The target is a metallo-beta-lactamase domain-containing protein from Pseudomonadota.

Target sequence: MLLEEEGFRVRATPLDHRTPCLGFAIEEGMHINVWKNRLLAMGLQTGPWLKEMKRAVLAGRPDDEPVLAWWKEHGVIHEREVMLGELKAQALQLVQGQKICYVTDVAFHEDNLRRVVELVRGADLLFIESVFLDADVGHAQEKKHLTARQAGTMARAAGARVVIPFHFSPRYAGREAELRAELEAAFGGPVAS

Starting minibinder sequence: MKVKEYDLEDEDAKKYAKEIVENSDNRKLDLGSNNLEPYLAKKDGKRVLYIIEKEPMFEVELN

Folding the sequences together gives this model.
Amino acid sequence: MLLEEEGFRVRATPLDHRTPCLGFAIEEGMHINVWKNRLLAMGLQTGPWLKEMKRAVLAGRPDDEPVLAWWKEHGVIHEREVMLGELKAQALQLVQGQKICYVTDVAFHEDNLRRVVELVRGADLLFIESVFLDADVGHAQEKKHLTARQAGTMARAAGARVVIPFHFSPRYAGREAELRAELEAAFGGPVAS
Amino acid sequence: MKVKEYDLEDEDAKKYAKEIVENSDNRKLDLGSNNLEPYLAKKDGKRVLYIIEKEPMFEVELN
Repeated sequence: MLLEEEGFRVRATPLDHRTPCLGFAIEEGMHINVWKNRLLAMGLQTGPWLKEMKRAVLAGRPDDEPVLAWWKEHGVIHEREVMLGELKAQALQLVQGQKICYVTDVAFHEDNLRRVVELVRGADLLFIESVFLDADVGHAQEKKHLTARQAGTMARAAGARVVIPFHFSPRYAGREAELRAELEAAFGGPVAS
Repeated sequence: MKVKEYDLEDEDAKKYAKEIVENSDNRKLDLGSNNLEPYLAKKDGKRVLYIIEKEPMFEVELN
């Protein structure tokens, strides 16, 4: 765990390349959206109290915990007590966090495969290099990069939901569709651009 | 999530990437690496993640 900031964490793993490189994962914890129209329908307005209320929800505080909603309107302070559970039921959307991973500068071998799979496991979005076609696997090995087939194999093993390939070798200018098709065949899931 | 790729050989895209890096409102996620720096930003009221390396830059609209 390299960094944790405001519900986002950044993890990294060393990957074997010509010089050690980093693959990384950006992982978001659960976050809370507030439906303003529903808050208004409860007789409440947005205000500074929302930040502390969101913290209470994320901390798992009980549904019967009172929350002091307050806001200022035309110089008048309005206050209203409401139960946390009422807010959760009527005005909040609890959203599971997202996982986005970025993998490049990586040779295809057992240690790197293990590291990539552990880092990327279950990612919603994986950016992964797809430098060569597998027909050129010897060149890929020499340059310590992946073929599109190998990238798709890693993405599948990690259980990524969507893969975005990049870093295509210039030798394939005008043939990028072949790289995407090879990746897709190995991955077996959606490949986006 | 919506994803957009910018080709940083394009001068308009380079300018945009520089603006992202220099905007003090954007939150840099510092890995201690000198090659890749992600930035959390807001664009049109939505949370956006920019992933900037020399080439390419990805813009990821978060849920």

All structures and effects described here come from computational prediction, not measurement, and real binding may differ.

The first round introduces N63D into the binder, and predicted affinity is compromised. N63, the binder's last residue, packs against target Q98, and its backbone hydrogen-bonds to target H31 and Q98. Aspartate could make the same backbone bonds, so its added negative charge may be the difficulty, but the variant cannot be placed reliably on the target. The starting sequence remains the working design.

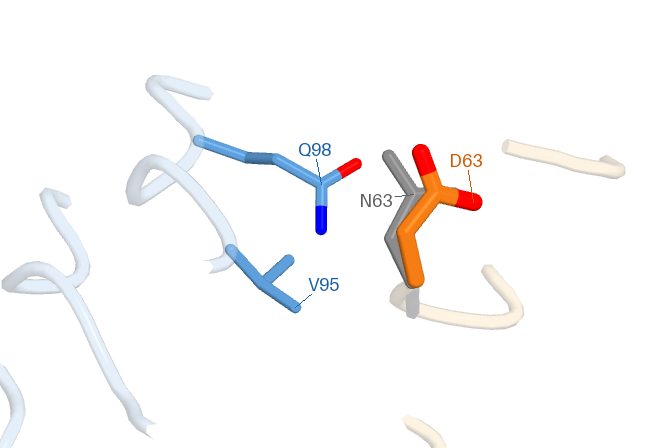
N63D near target V95 and Q98, with the old side chain in gray, the new one in orange and target residues in blue. The close-ups each come from a single predicted structure, whose polar contacts are dashed; only those that persist from model to model count as bonds in the text.

With L62I, predicted binding drops. Binder L62 lies in the terminal loop, against target F8 and Q98. Isoleucine is just as hydrophobic but branches closer to the backbone, and with it no dependable binding mode emerges. Shape therefore seems to matter here, and the leucine stays.

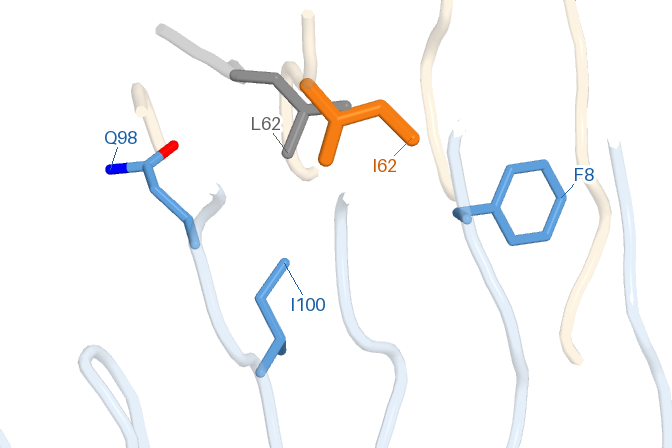
L62I with target F8, Q98 and I100.

The modelled effect of S33R/V60Y on binding is negative. Binder S33 has no stable contact, whereas V60, on the fourth strand, rests against target L125 and F127. Tyrosine could crowd that hydrophobic patch, but the variant's position is uncertain and the arginine could equally be responsible. Neither mutation is kept.

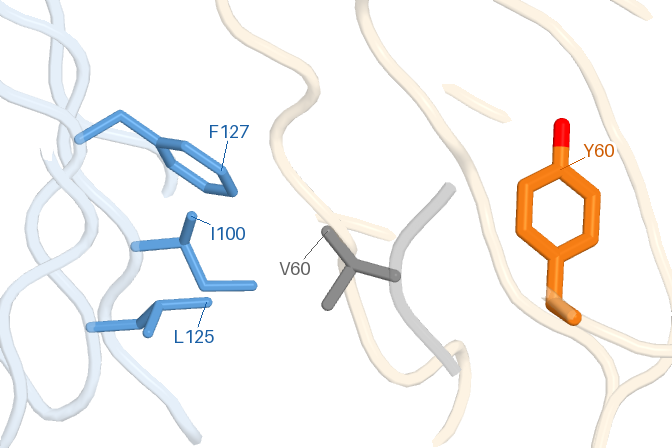
V60Y, overlaid on the earlier pose, with target I100, L125 and F127.

The L40F/R47M variant is set against the working design, and its predicted binding is inferior. Binder L40, on the second strand, packs against target F8. R47, on the third, forms a salt bridge with target E28 and a hydrogen bond with target H31. Methionine cannot reproduce these polar interactions, and phenylalanine needs more room than leucine. Either could explain why the model finds no convincing complex, and both are discarded.

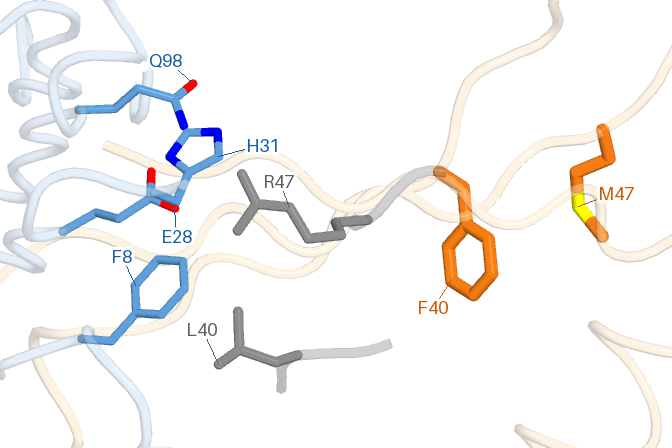
L40F/R47M, overlaid on the earlier pose, with target F8, E28, H31 and Q98.

Following S33A/E53T, predicted affinity increases. Binder A33 packs against target F24, where serine made no lasting contact. Binder E53 had hydrogen-bonded to target Y102 while lying near the like charge of target D105; T53 packs against Y102 instead, although binder I51 loses touch with that ring. The new alanine contact or a better fit of the shorter residue at 53 could account for the gain. The pair enters the working design together.

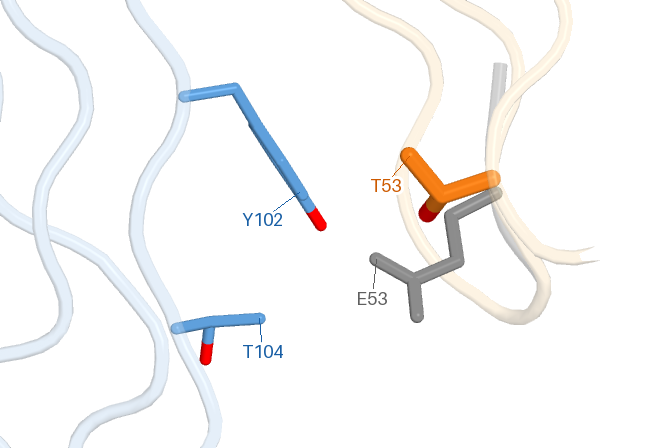
E53T with target Y102 and T104.

Introduced into this binder, L62R gives a weaker predicted affinity. A long, charged side chain replaces the leucine that covers target F8, and the binder no longer settles into a clear position. The aromatic ring probably favors a compact nonpolar partner, so L62 is retained.

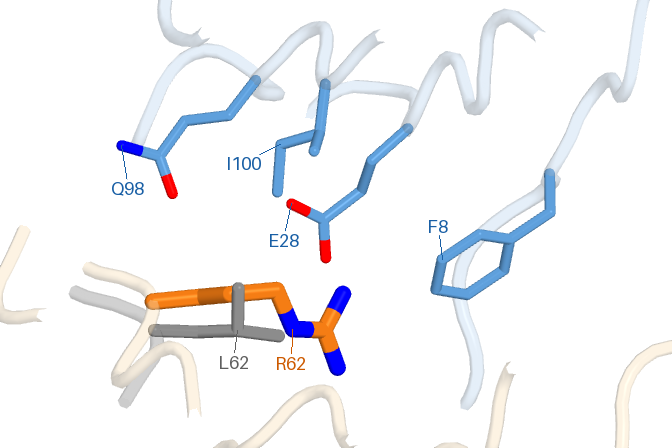
L62R with target F8, E28, Q98 and I100.

Given L40P/N63S, predicted binding stays about level. Binder P40 still meets target F8. S63 preserves the backbone hydrogen bond to target Q98 and trades packing against that residue for another hydrogen bond. Elsewhere, the binder gains contacts with target L2 and L3, its N34 replaces A33 against target F24, and its L31 and F58 lose target V10 and F166, respectively. These exchanges appear to cancel, and the working design is unchanged.

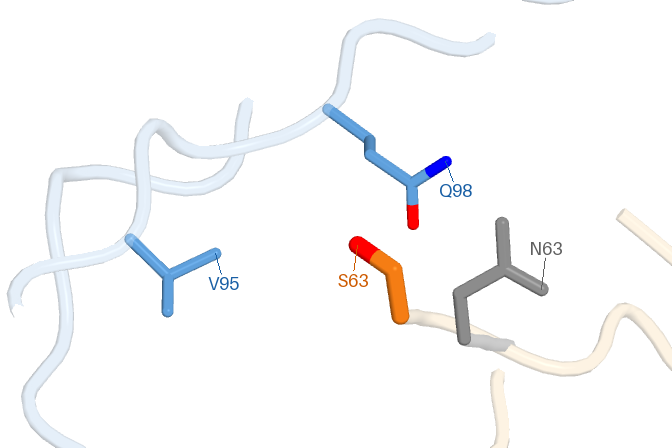
N63S with target V95 and Q98.

The effect of L8F/N63S on predicted binding is negative, and no trustworthy arrangement of the complex is found. Because S63 was tolerated alongside P40, suspicion falls on the binder's new F8. The leucine it replaces makes no regular contact with the target, so any harm may act through the binder's own fold, though the contacts cannot show this. The pair is dropped.

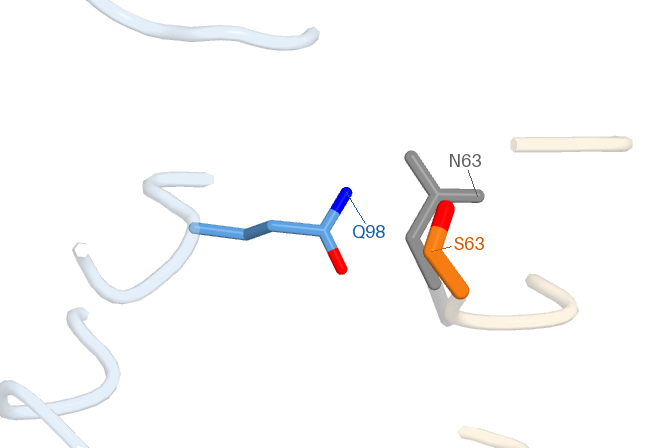
N63S, overlaid on the earlier pose, with target Q98.

Compared with the working design, the L31F/L62I variant shows inferior binding in the model. Binder L31 packs against target V10 and F24; F31 keeps V10 but meets target L2 in place of F24, while I62 still touches target F8. The whole binder shifts: its M1 gains contacts with target I26, E28 and Q98, but its V3, L29 and A33 lose target I164, V10 and F24, respectively. L62I was already unfavorable alone, so the ring's share of the loss is unclear. Both leucines stay.

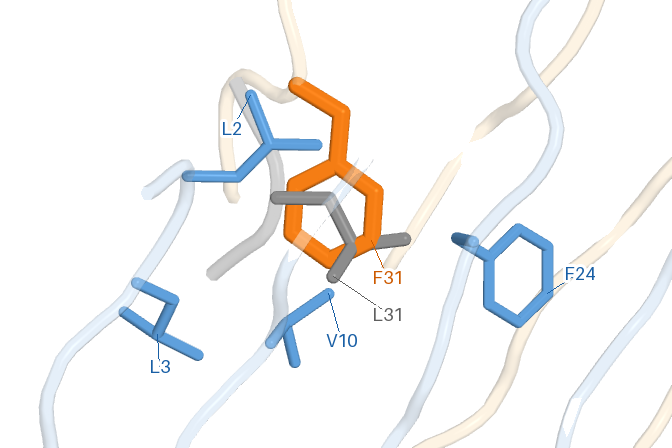
L31F with target L2, L3, V10 and F24.

After K42Q/L62E, predicted affinity decreases sharply, leaving no well-defined complex. Binder K42 has no persistent target contact, but glutamate at 62 would put a charge against target F8, in the neighborhood of the acidic target E28. Given the earlier results at 62, this is the likelier cause, although the mutations are not separated. Neither is adopted.

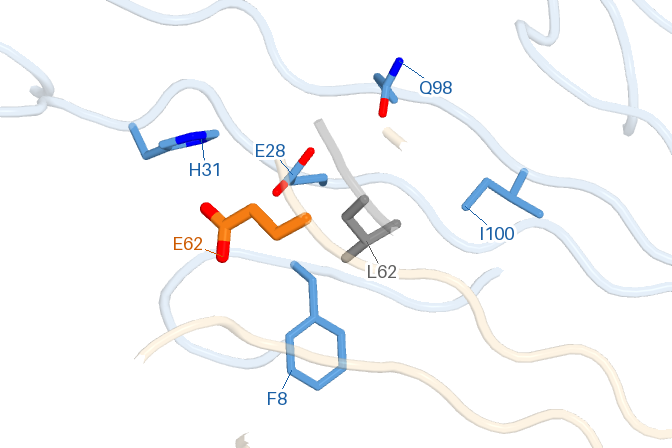
L62E with target F8, E28, H31, Q98 and I100.

Placed in the binder, R47P leaves predicted affinity severely compromised. Proline removes the salt bridge to target E28. It also lacks the backbone amide hydrogen used in strand pairing, so it may disturb the binder's third strand as well. With the variant's placement unresolved, these costs cannot be told apart, and R47 remains.

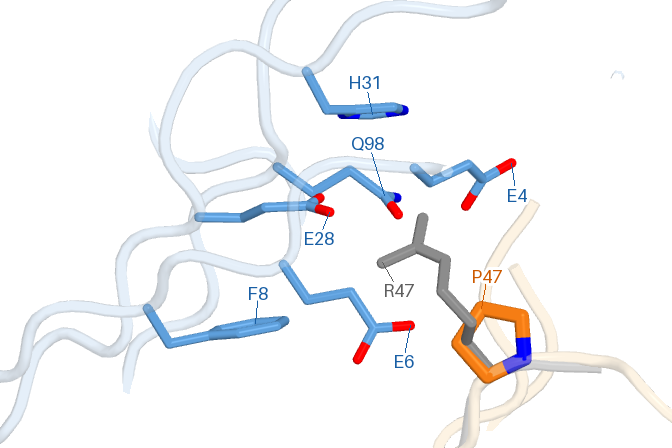
R47P, overlaid on the earlier pose, with target E4, E6, F8, E28, H31 and Q98.

Predicted binding falls with L49V/T53L. Binder L49 reaches from the third strand to target I26, and T53 rests on target Y102. Valine may be too short for the first contact, or leucine too bulky and nonpolar for the second. The model offers no firm geometry to decide between them, and the pair is set aside.

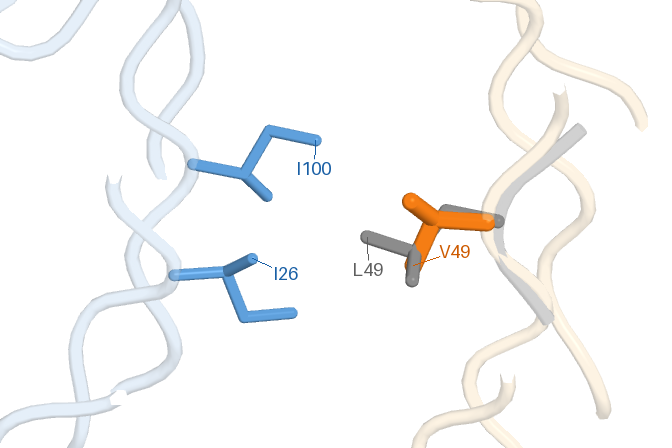
L49V with target I26 and I100.

The computed effect of R27L/K42N on binding is roughly neutral. Binder R27 hydrogen-bonds to the backbone of target E6, whereas L27 packs against target E5 and E6. Position 42 still has no stable contact, and binder I51 regains target Y102. Packing apparently can stand in for the hydrogen bond at this loop, but the working design is left as it is.

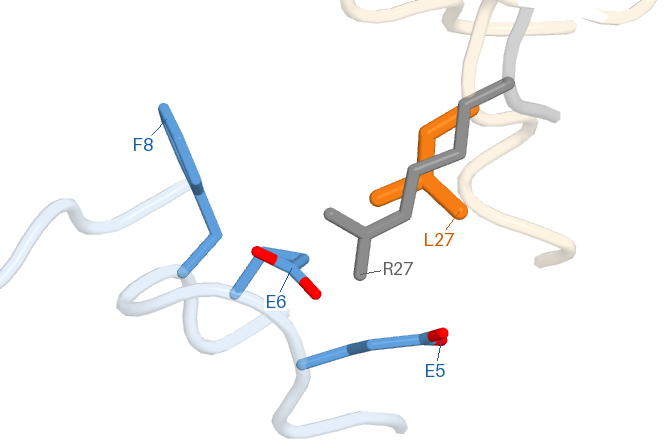
R27L with target E5, E6 and F8.

The L29I/I51R variant, set against the working design, has far inferior predicted binding and no reliable docking position. Binder L29 packs against target F8 and V10, and I51 against target F127. Burying arginine on that aromatic surface would plausibly be costly, though the altered branching at 29 may contribute. Neither mutation is carried forward.

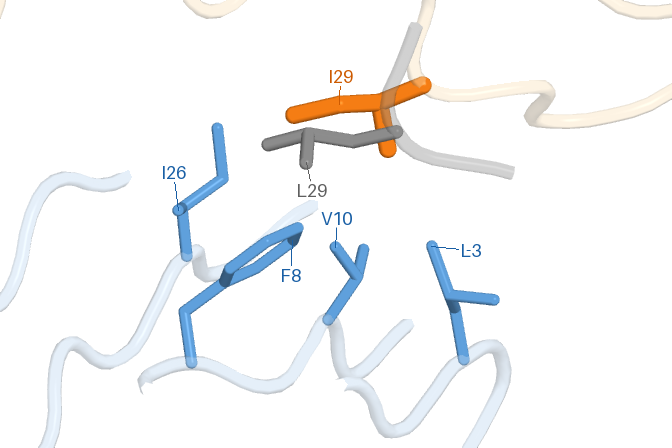
L29I with target L3, F8, V10 and I26.

With P38L, predicted affinity increases greatly. Binder P38, on the second strand, touches target I26; leucine keeps that contact and extends to target V10. It probably fills the space over these hydrophobic strand residues more completely, and removing proline may also let the binder's strand take a more regular shape. L38 joins the working design.

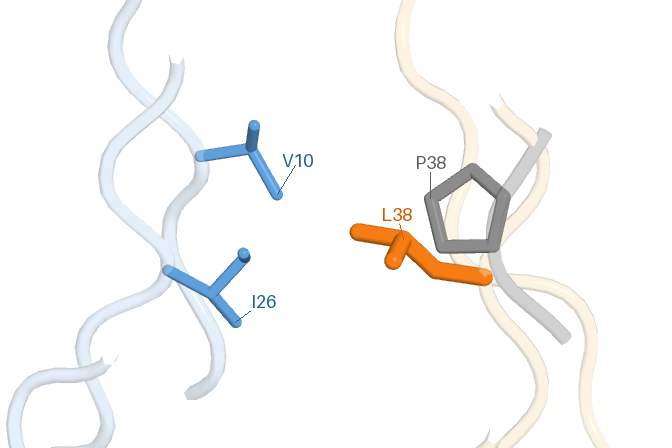
P38L with target V10 and I26.

Introduced alone into the updated binder, L29I lowers predicted affinity. L29 packs against target F8, while I29 loses that contact and only grazes target V10. Isoleucine seems to reach this patch less well than leucine, and the working design keeps L29.

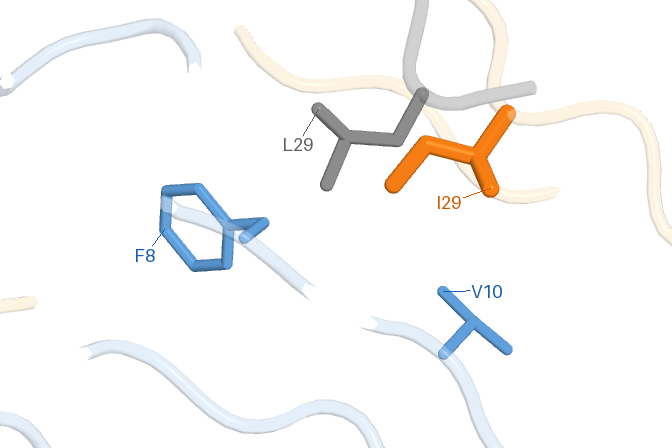
L29I with target F8 and V10.

Given L29I/T53D, predicted binding rises. Binder I29 merely brushes target F8 and V10, but D53 both packs against target Y102 and hydrogen-bonds to it, where threonine only packed. Since L29I alone was unfavorable, the gain points to T53D, at least in this background. The return of an acid also suggests that charge alone was not a problem with the original E53: aspartate may simply have a better length for meeting the tyrosine. Both mutations are kept.

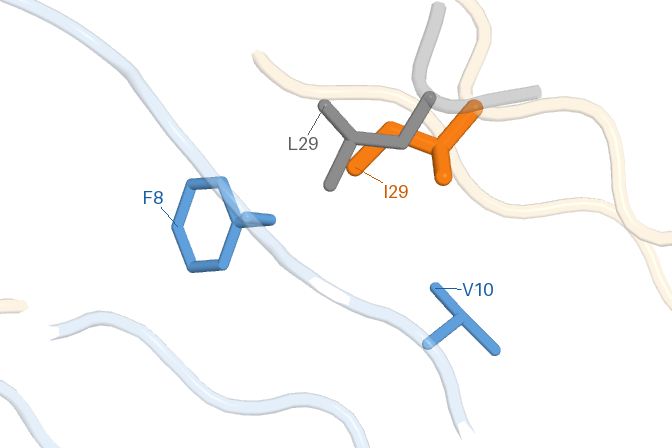
L29I, as part of L29I/T53D, with target F8 and V10.

This design, carrying L29I/S33A/P38L/E53D relative to the start, is the best overall. Its predicted binding is far better than that of the starting binder, and its interface is modelled with confidence.

Final sequence: MKVKEYDLEDEDAKKYAKEIVENSDNRKIDLGANNLELYLAKKDGKRVLYIIDKEPMFEVELN

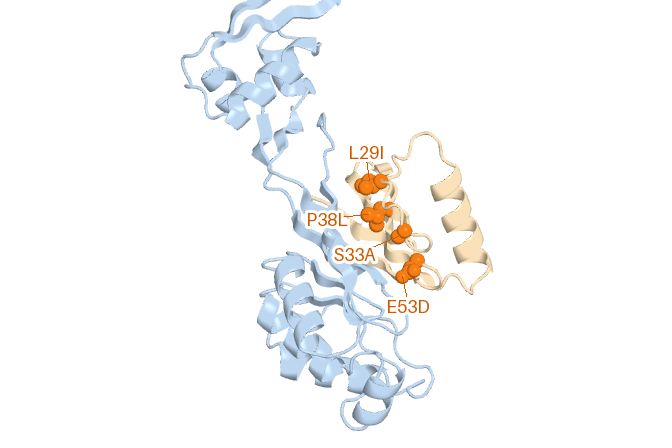
The final complex, with the target in pale blue, the binder in pale orange and side chains that differ from the start as orange spheres.

For this target, the predictions favor a broad hydrophobic face laid across its strands. Binder L31 and L36 cover target V10, F24 and Y102, while V3, I51, P56, F58 and V60 together cover target Y102, F127, I164 and F166. Leucine is strongly preferred to proline at binder position 38, over target I26. Target F8 is met by binder L40 and L62, and leucine is the best residue tried at 62.

Polar contacts complete the modelled interface. The predictions favor a short hydrogen-bond acceptor, aspartate, at binder position 53 beside target Y102, and arginine at 47 facing target E28 and H31. A neutral polar residue suits position 63, whose backbone bonds to target Q98. Binder positions 27 and 42 appear more forgiving, and I29 is not shown to be a benefit in itself.

The predictions argue against isoleucine or a charge at binder position 62, proline at 47 and aspartate at 63. With less certainty, because these were tested only in pairs, they also discourage arginine at 51 and aromatic replacements at 31, 40 and 60.